# Editing a minibinder against a DUF427 domain-containing protein

The binder covered a surface of strands and loops on a DUF427 domain-containing protein from Chloroflexota, where aromatic and aliphatic side chains lay beside several acidic ones. None of these binders was made or assayed; all structures and binding effects were predicted.

Target sequence: MVKLESDSSKPKVSIEYPNITITIEFAGVVVASTSRAIKVTATGMHSEYYIPSQDIKMQFLYPMHYSIWSKDNGKVTFWTLRIRGREAEAAAWSYFNPSPACRVIKDYISFEPISVDKYSLSA

Starting binder, 66 residues: SRERRRKVILKILDRLEPSPPLFSPKTYLDILENFKEEIIEKGHAEEAIMKKVNSQIKTVKEEMAQ

Structure prediction before any mutation:
Amino acid sequence: MVKLESDSSKPKVSIEYPNITITIEFAGVVVASTSRAIKVTATGMHSEYYIPSQDIKMQFLYPMHYSIWSKDNGKVTFWTLRIRGREAEAAAWSYFNPSPACRVIKDYISFEPISVDKYSLSA
Amino acid sequence: SRERRRKVILKILDRLEPSPPLFSPKTYLDILENFKEEIIEKGHAEEAIMKKVNSQIKTVKEEMAQ
Repeated sequence: MVKLESDSSKPKVSIEYPNITITIEFAGVVVASTSRAIKVTATGMHSEYYIPSQDIKMQFLYPMHYSIWSKDNGKVTFWTLRIRGREAEAAAWSYFNPSPACRVIKDYISFEPISVDKYSLSA
Repeated sequence: SRERRRKVILKILDRLEPSPPLFSPKTYLDILENFKEEIIEKGHAEEAIMKKVNSQIKTVKEEMAQ
């Protein structure tokens, strides 16, 4: 019997680079279109997709007043999506200084699917 | 409106669940406690909001005790 599995019972994160295109639409505008999203799955949880800001029309994303951070510089930014008089508060979020296992998604943005008009994945 | 603000804060708290390991449990605890203080300071300490954030803090503390 092997006792070399220290910490094997702790939750893990799976990082994948799926070969898909994600398109996000709101208020008649394609807000994001990317083929380089990072898929993040925590053990026992459903997956979330993180999109680099270069593939997002950032002029439509406004950081919220609620800046959420810790003493060790962990930070979560929530974004309001605002286009043509429509507003979806906290429709997206991004992480500054995530744990080392999730470092690749630093400042990438994930969108809540129900907050947008279209959230499409295609291969 | 106060109802819209309540829904937004609850949605934010849903994202700050300690189960996803995007931060350590200690980092999540700091974040939740700081956000709780901000909620109170901004006058948003409604029963539903405080119940949820306190429950999340309890969950993180239980995970840290393992």

The binder's first helix lay against target Y66, I68, V76, F78 and W93 and formed salt bridges with target E48, E87, E89 and E112. Its second helix followed the target loop from Y66 to D72. Each design was built from, and compared with, the best so far, called the working design.

## 1. P21M

The P21M variant brought no predicted gain or loss in binding. At the end of the first helix, proline had packed against target K12 and V13. Methionine kept the V13 contact and a backbone hydrogen bond to target S99, which needs no particular side chain. The edit was not retained.

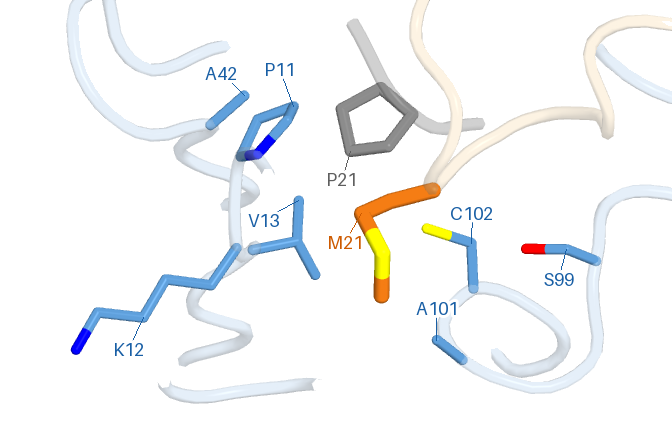
P21M near target K12, V13 and S99, with the old side chain gray, the new one orange and target residues blue. Throughout, dashed lines are the polar contacts of just the one model drawn; a bond that most other predictions lack is treated as absent in the text.

## 2. S19Y and T27L

The binder bearing S19Y and T27L was predicted to engage the target far less tightly than the working design. Position 19 had no stable contact as either residue. In the second helix, leucine lacked the hydroxyl that had bonded to target D72 and rested on target G74 instead. Binder D30 also came close to D72, so repulsion may have compounded the lost bond. Both edits were dropped.

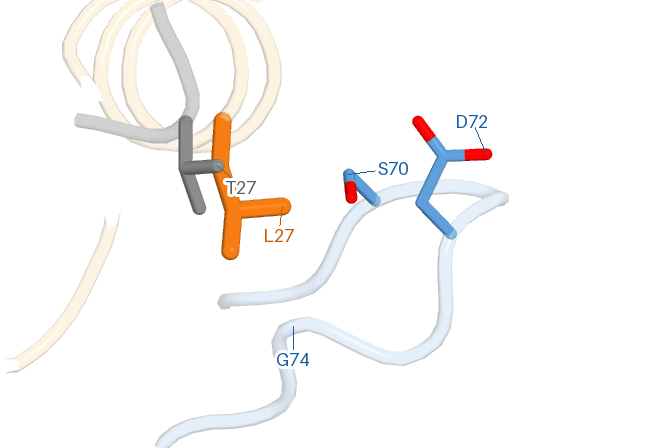
T27L with target S70, D72 and G74.

## 3. R15E and F35Y

Together, R15E and F35Y hurt predicted binding severely, and no reliable complex emerged. Binder R15 had paired with target E48 and lain against F78 and W93, while binder F35 had packed against target Y66 and I68. An acid facing E48 was a plausible cause, although the added hydroxyl at 35 could also have contributed. Neither edit was kept.

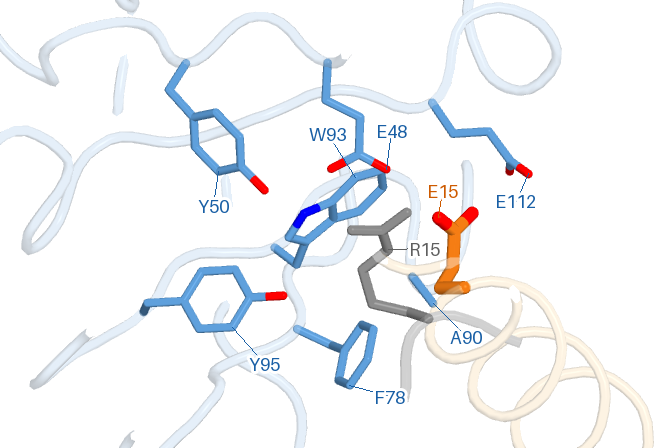
R15E with target E48, F78, W93 and E112.

## 4. L16Y and F35M

With L16Y and F35M, predicted binding fell sharply, and the binder's placement was again uncertain. L16 had sat against the nonpolar target residues I68, V76 and F78. Tyrosine may have been too large or polar there, and methionine removed the ring at 35. The pair was discarded.

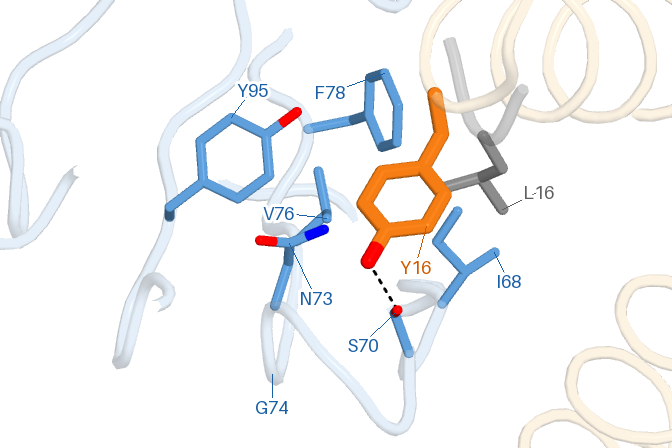
L16Y with target I68, V76 and F78.

## 5. R4S and R15W

For the variant with R4S and R15W, expected binding was much weaker than the working design's. Serine retained a hydrogen bond to target E89 but lost the arginine's salt bridges to E87 and E89. Tryptophan packed against target V76, F78, W93 and Y95 but could not pair with E48. Broader packing apparently did not repay the loss of charge along the first helix, and both edits were dropped.

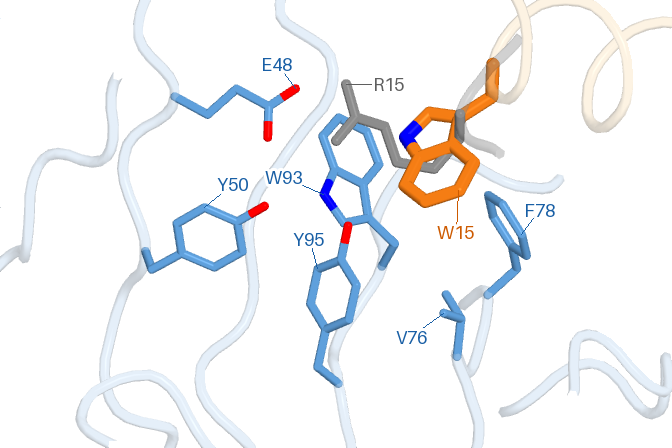
R15W with target E48, V76, F78, W93 and Y95.

## 6. F23W and T27H

The modeled complex suggested that F23W with T27H loosened binding. In the binder's loop, F23 had contacted target G74, V76, Y95 and P98. Tryptophan lay against target K10 and P11 instead, perhaps because it did not fit the original site. Histidine touched target S70 but lost the threonine's bond to D72. Either loss could have mattered, and neither edit was kept.

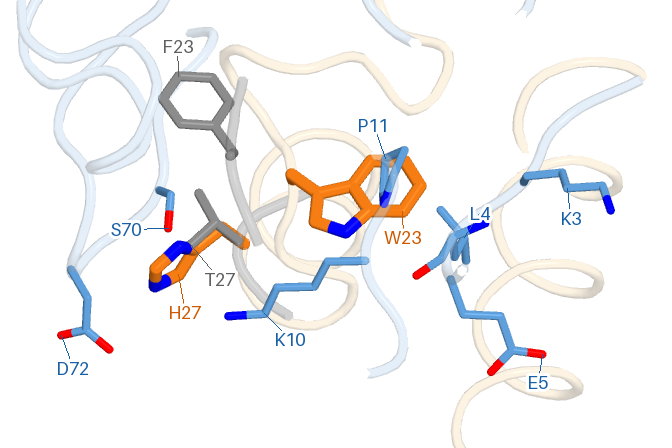
F23W and T27H with target K10, P11, S70 and D72.

## 7. I31L and K42R

The variant with I31L and K42R was predicted to bind about as well as the working design. Leucine preserved the packing against target I68, W69 and S70. Arginine kept the contact with target Y66 and added a hydrogen bond to the H65 backbone, while binder R4 lost its salt bridge to target E87. These conservative edits were not retained.

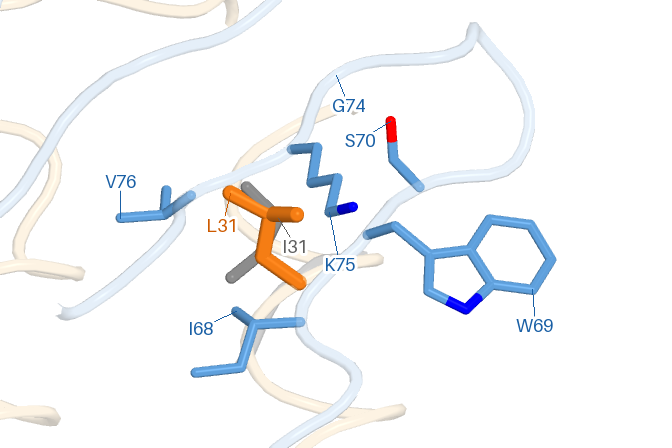
I31L with target I68, W69 and S70.

## 8. P18K and I39L

The binder bearing P18K and I39L was predicted to engage the target more tightly and became the working design. Neither original residue had a stable target contact; lysine only grazed target M45, and leucine made no lasting contact. Elsewhere, binder R15 gained a hydrogen bond to target Y50, and binder P20 and L22 reached target E48 and I105, respectively. The benefit may have been indirect, perhaps from removing a helical proline, but neither edit was tried alone.

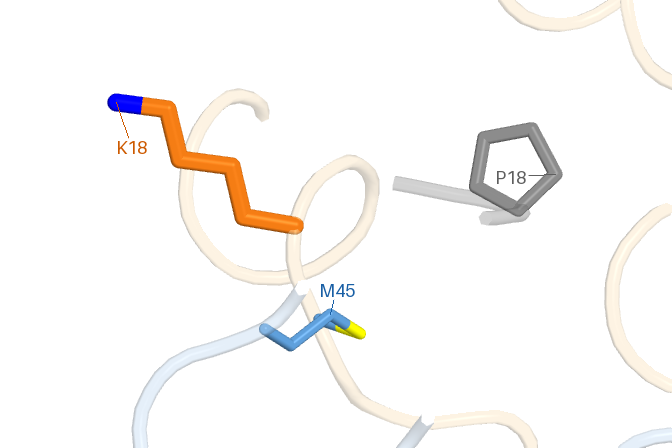
P18K near target M45, with the old binder laid onto the new pose.

## 9. L39K

The L39K change hurt predicted binding greatly and was dropped. Leucine had no stable target contact, and lysine merely brushed target Y66. Farther away, binder R15 lost its contacts with target Y50 and F78. A charge at 39 may have disturbed how the binder's helices sat together, since direct contacts did not explain the loss.

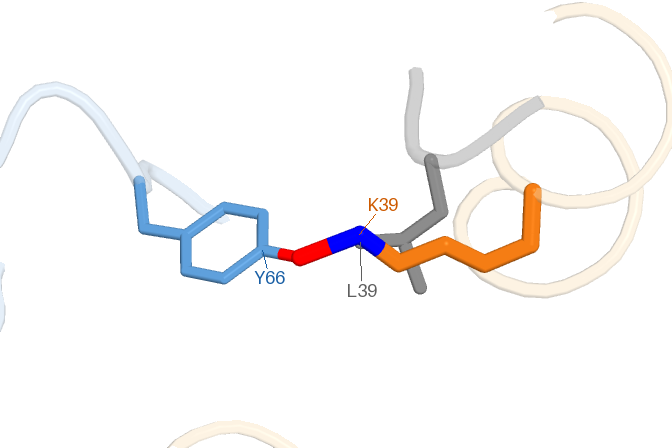
L39K near target Y66.

## 10. F35G

With F35G, predicted binding dropped steeply. The phenylalanine had packed against target Y66 and I68, whereas glycine scarcely reached I68. This single edit showed that the side chain mattered, probably because it buried nonpolar surface, although glycine may also have weakened the second helix. F35 was retained.

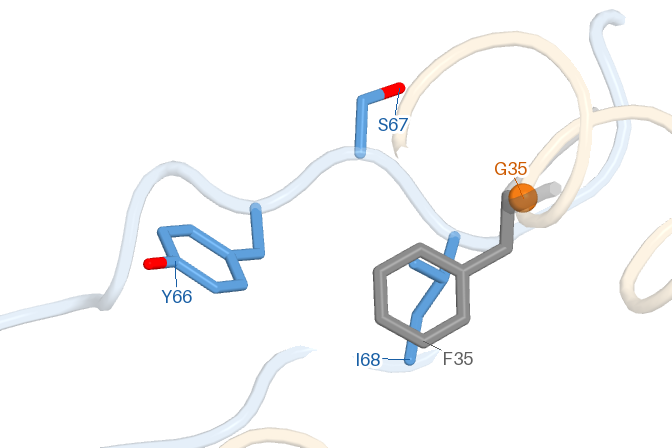
F35G with target Y66, S67 and I68.

## 11. E38D

For the E38D variant, expected binding was stronger, and it became the working design. Both acids packed against target Y66 and S67 and hydrogen-bonded to the S67 backbone. With aspartate, binder F35 gained a backbone hydrogen bond to S67 and binder L39 reached Y66, although binder R15 lost its bonds to target Y50 and Y95. The shorter side chain may have let the second helix settle closer to the target loop.

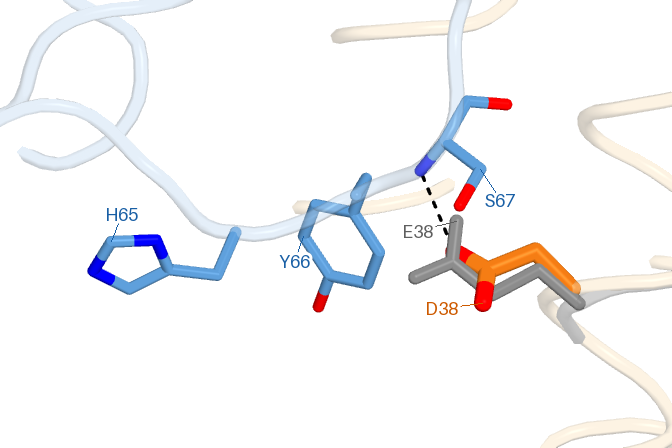
E38D with target H65, Y66 and S67.

## 12. D30E and I31F

The modeled complex suggested that D30E with I31F loosened binding greatly. Glutamate kept the contact with target S70 but lost the hydrogen bond to the K71 backbone. Phenylalanine added target V76 to the packing against I68, W69 and S70. Meanwhile, binder L16 lost V76 and binder T27 lost target D72. Either larger side chain could have displaced its neighbors, and the pair was discarded.

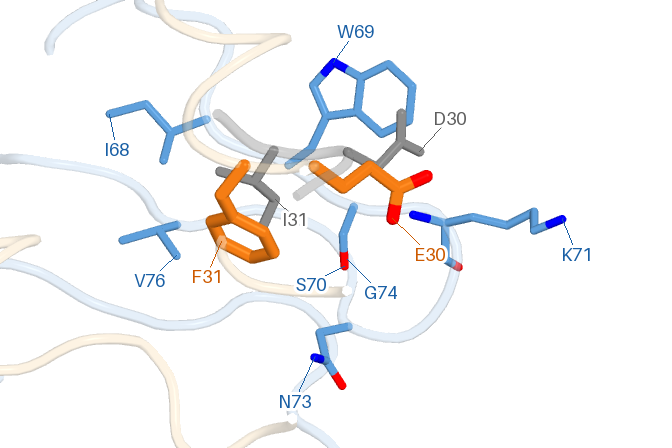
I31F and D30E with target I68, W69, S70, K71 and V76.

## 13. P20A and I31F

The variant with P20A and I31F was predicted to bind better and became the working design. Position 20 had no stable target contact before or after, while F31 again reached target V76. Binder L22 moved from target Y95 to V13, and binder F23 gained target N73. The contrast with design 12 suggested that D30E had been harmful, or that the larger ring needed the backbone freedom allowed by P20A.

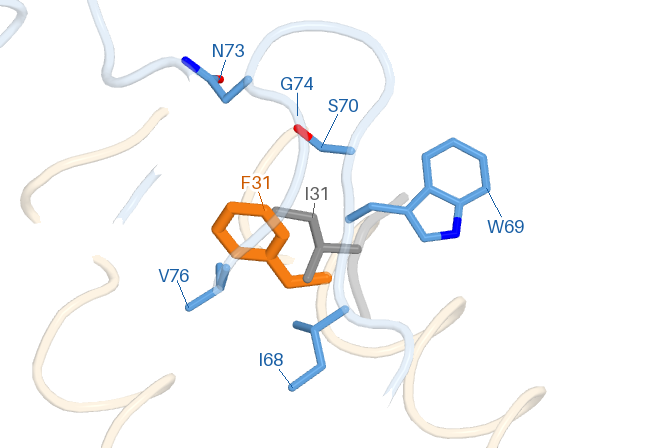
I31F with target I68, W69, S70 and V76.

## 14. K26H and N34G

The binder bearing K26H and N34G was predicted to engage the target about as tightly as the working design. Position 26 had no stable target contact either way. Glycine gave up the asparagine's packing and hydrogen bond with target W69 and only skimmed S67. Those contacts appeared dispensable, unless K26H offset their loss. Neither edit was kept.

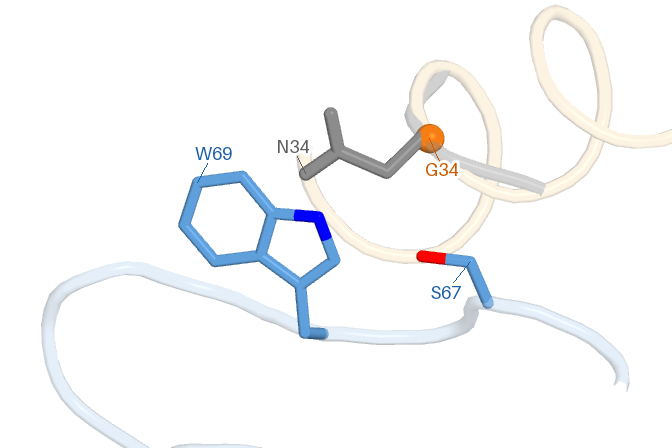
N34G with target S67 and W69.

## 15. L16S and F23I

Together, L16S and F23I hurt predicted binding severely and were dropped. Serine lost the leucine's packing against target I68 and V76 and hardly reached F78. Isoleucine kept target Y95 but lost N73, and the binder shifted on the target. A small polar residue at 16 probably left the nonpolar patch poorly filled, although F23I may have shared the blame.

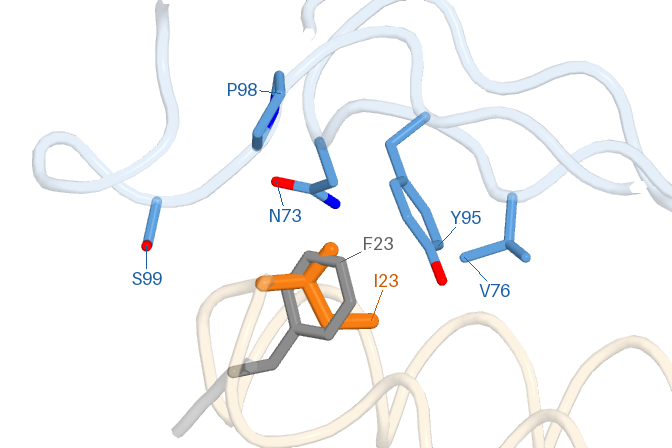
F23I with target N73, V76 and Y95.

## 16. L16F and L39Y

With L16F and L39Y, predicted binding fell sharply, and both edits were discarded. Phenylalanine touched the same target residues as leucine, I68, V76 and F78, but tyrosine lost the contact with target Y66. Binder I12 also lost target M64 and A90. Extra bulk at either position may have pushed the helices out of place.

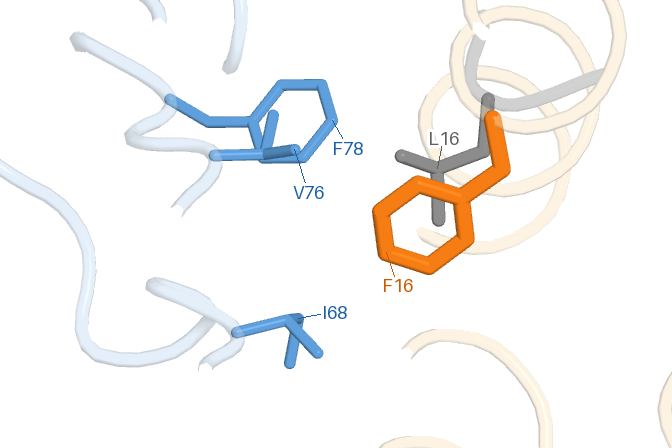
L16F with target I68, V76 and F78.

## What the predictions favored

Design 13 was the best overall. It carried P18K, P20A, I31F, E38D and I39L and was predicted to bind far better than the starting binder, with a confidently modeled interface.

Final binder: SRERRRKVILKILDRLEKSAPLFSPKTYLDFLENFKEDLIEKGHAEEAIMKKVNSQIKTVKEEMAQ

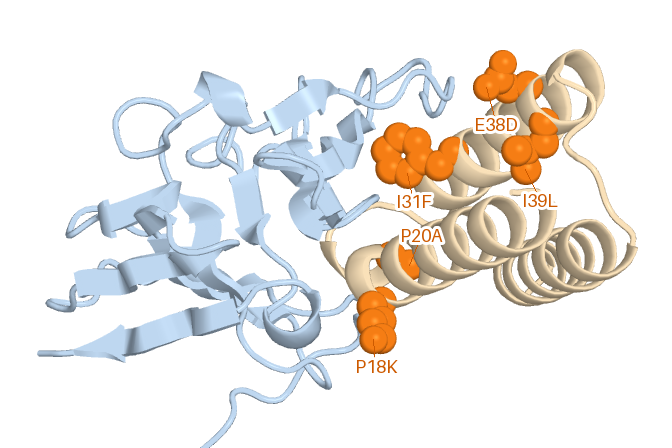
The whole final complex, with the target pale blue, the binder pale orange and side chains that differ from the start as orange spheres.

The predictions favored a nonpolar center, with binder I12, L16, F31 and F35 covering target Y66, I68, V76 and F78. Beside it, binder R4 and R15 supplied positive charge to target E87, E89, E48 and E112, and F23 rested on target Y95. Along the target loop, the preferred design used short polar residues at binder positions 27, 30 and 38 and leucine at 39. Replacing binder prolines 18 and 20 accompanied predicted gains, though always alongside another edit.

The clearest single-edit evidence favored aspartate over glutamate at 38 and argued against glycine at 35 and lysine at 39. Paired edits, with less certain attribution, argued against losing the positive charge at 15, making L16 larger or smaller, replacing F23 or T27, or lengthening D30.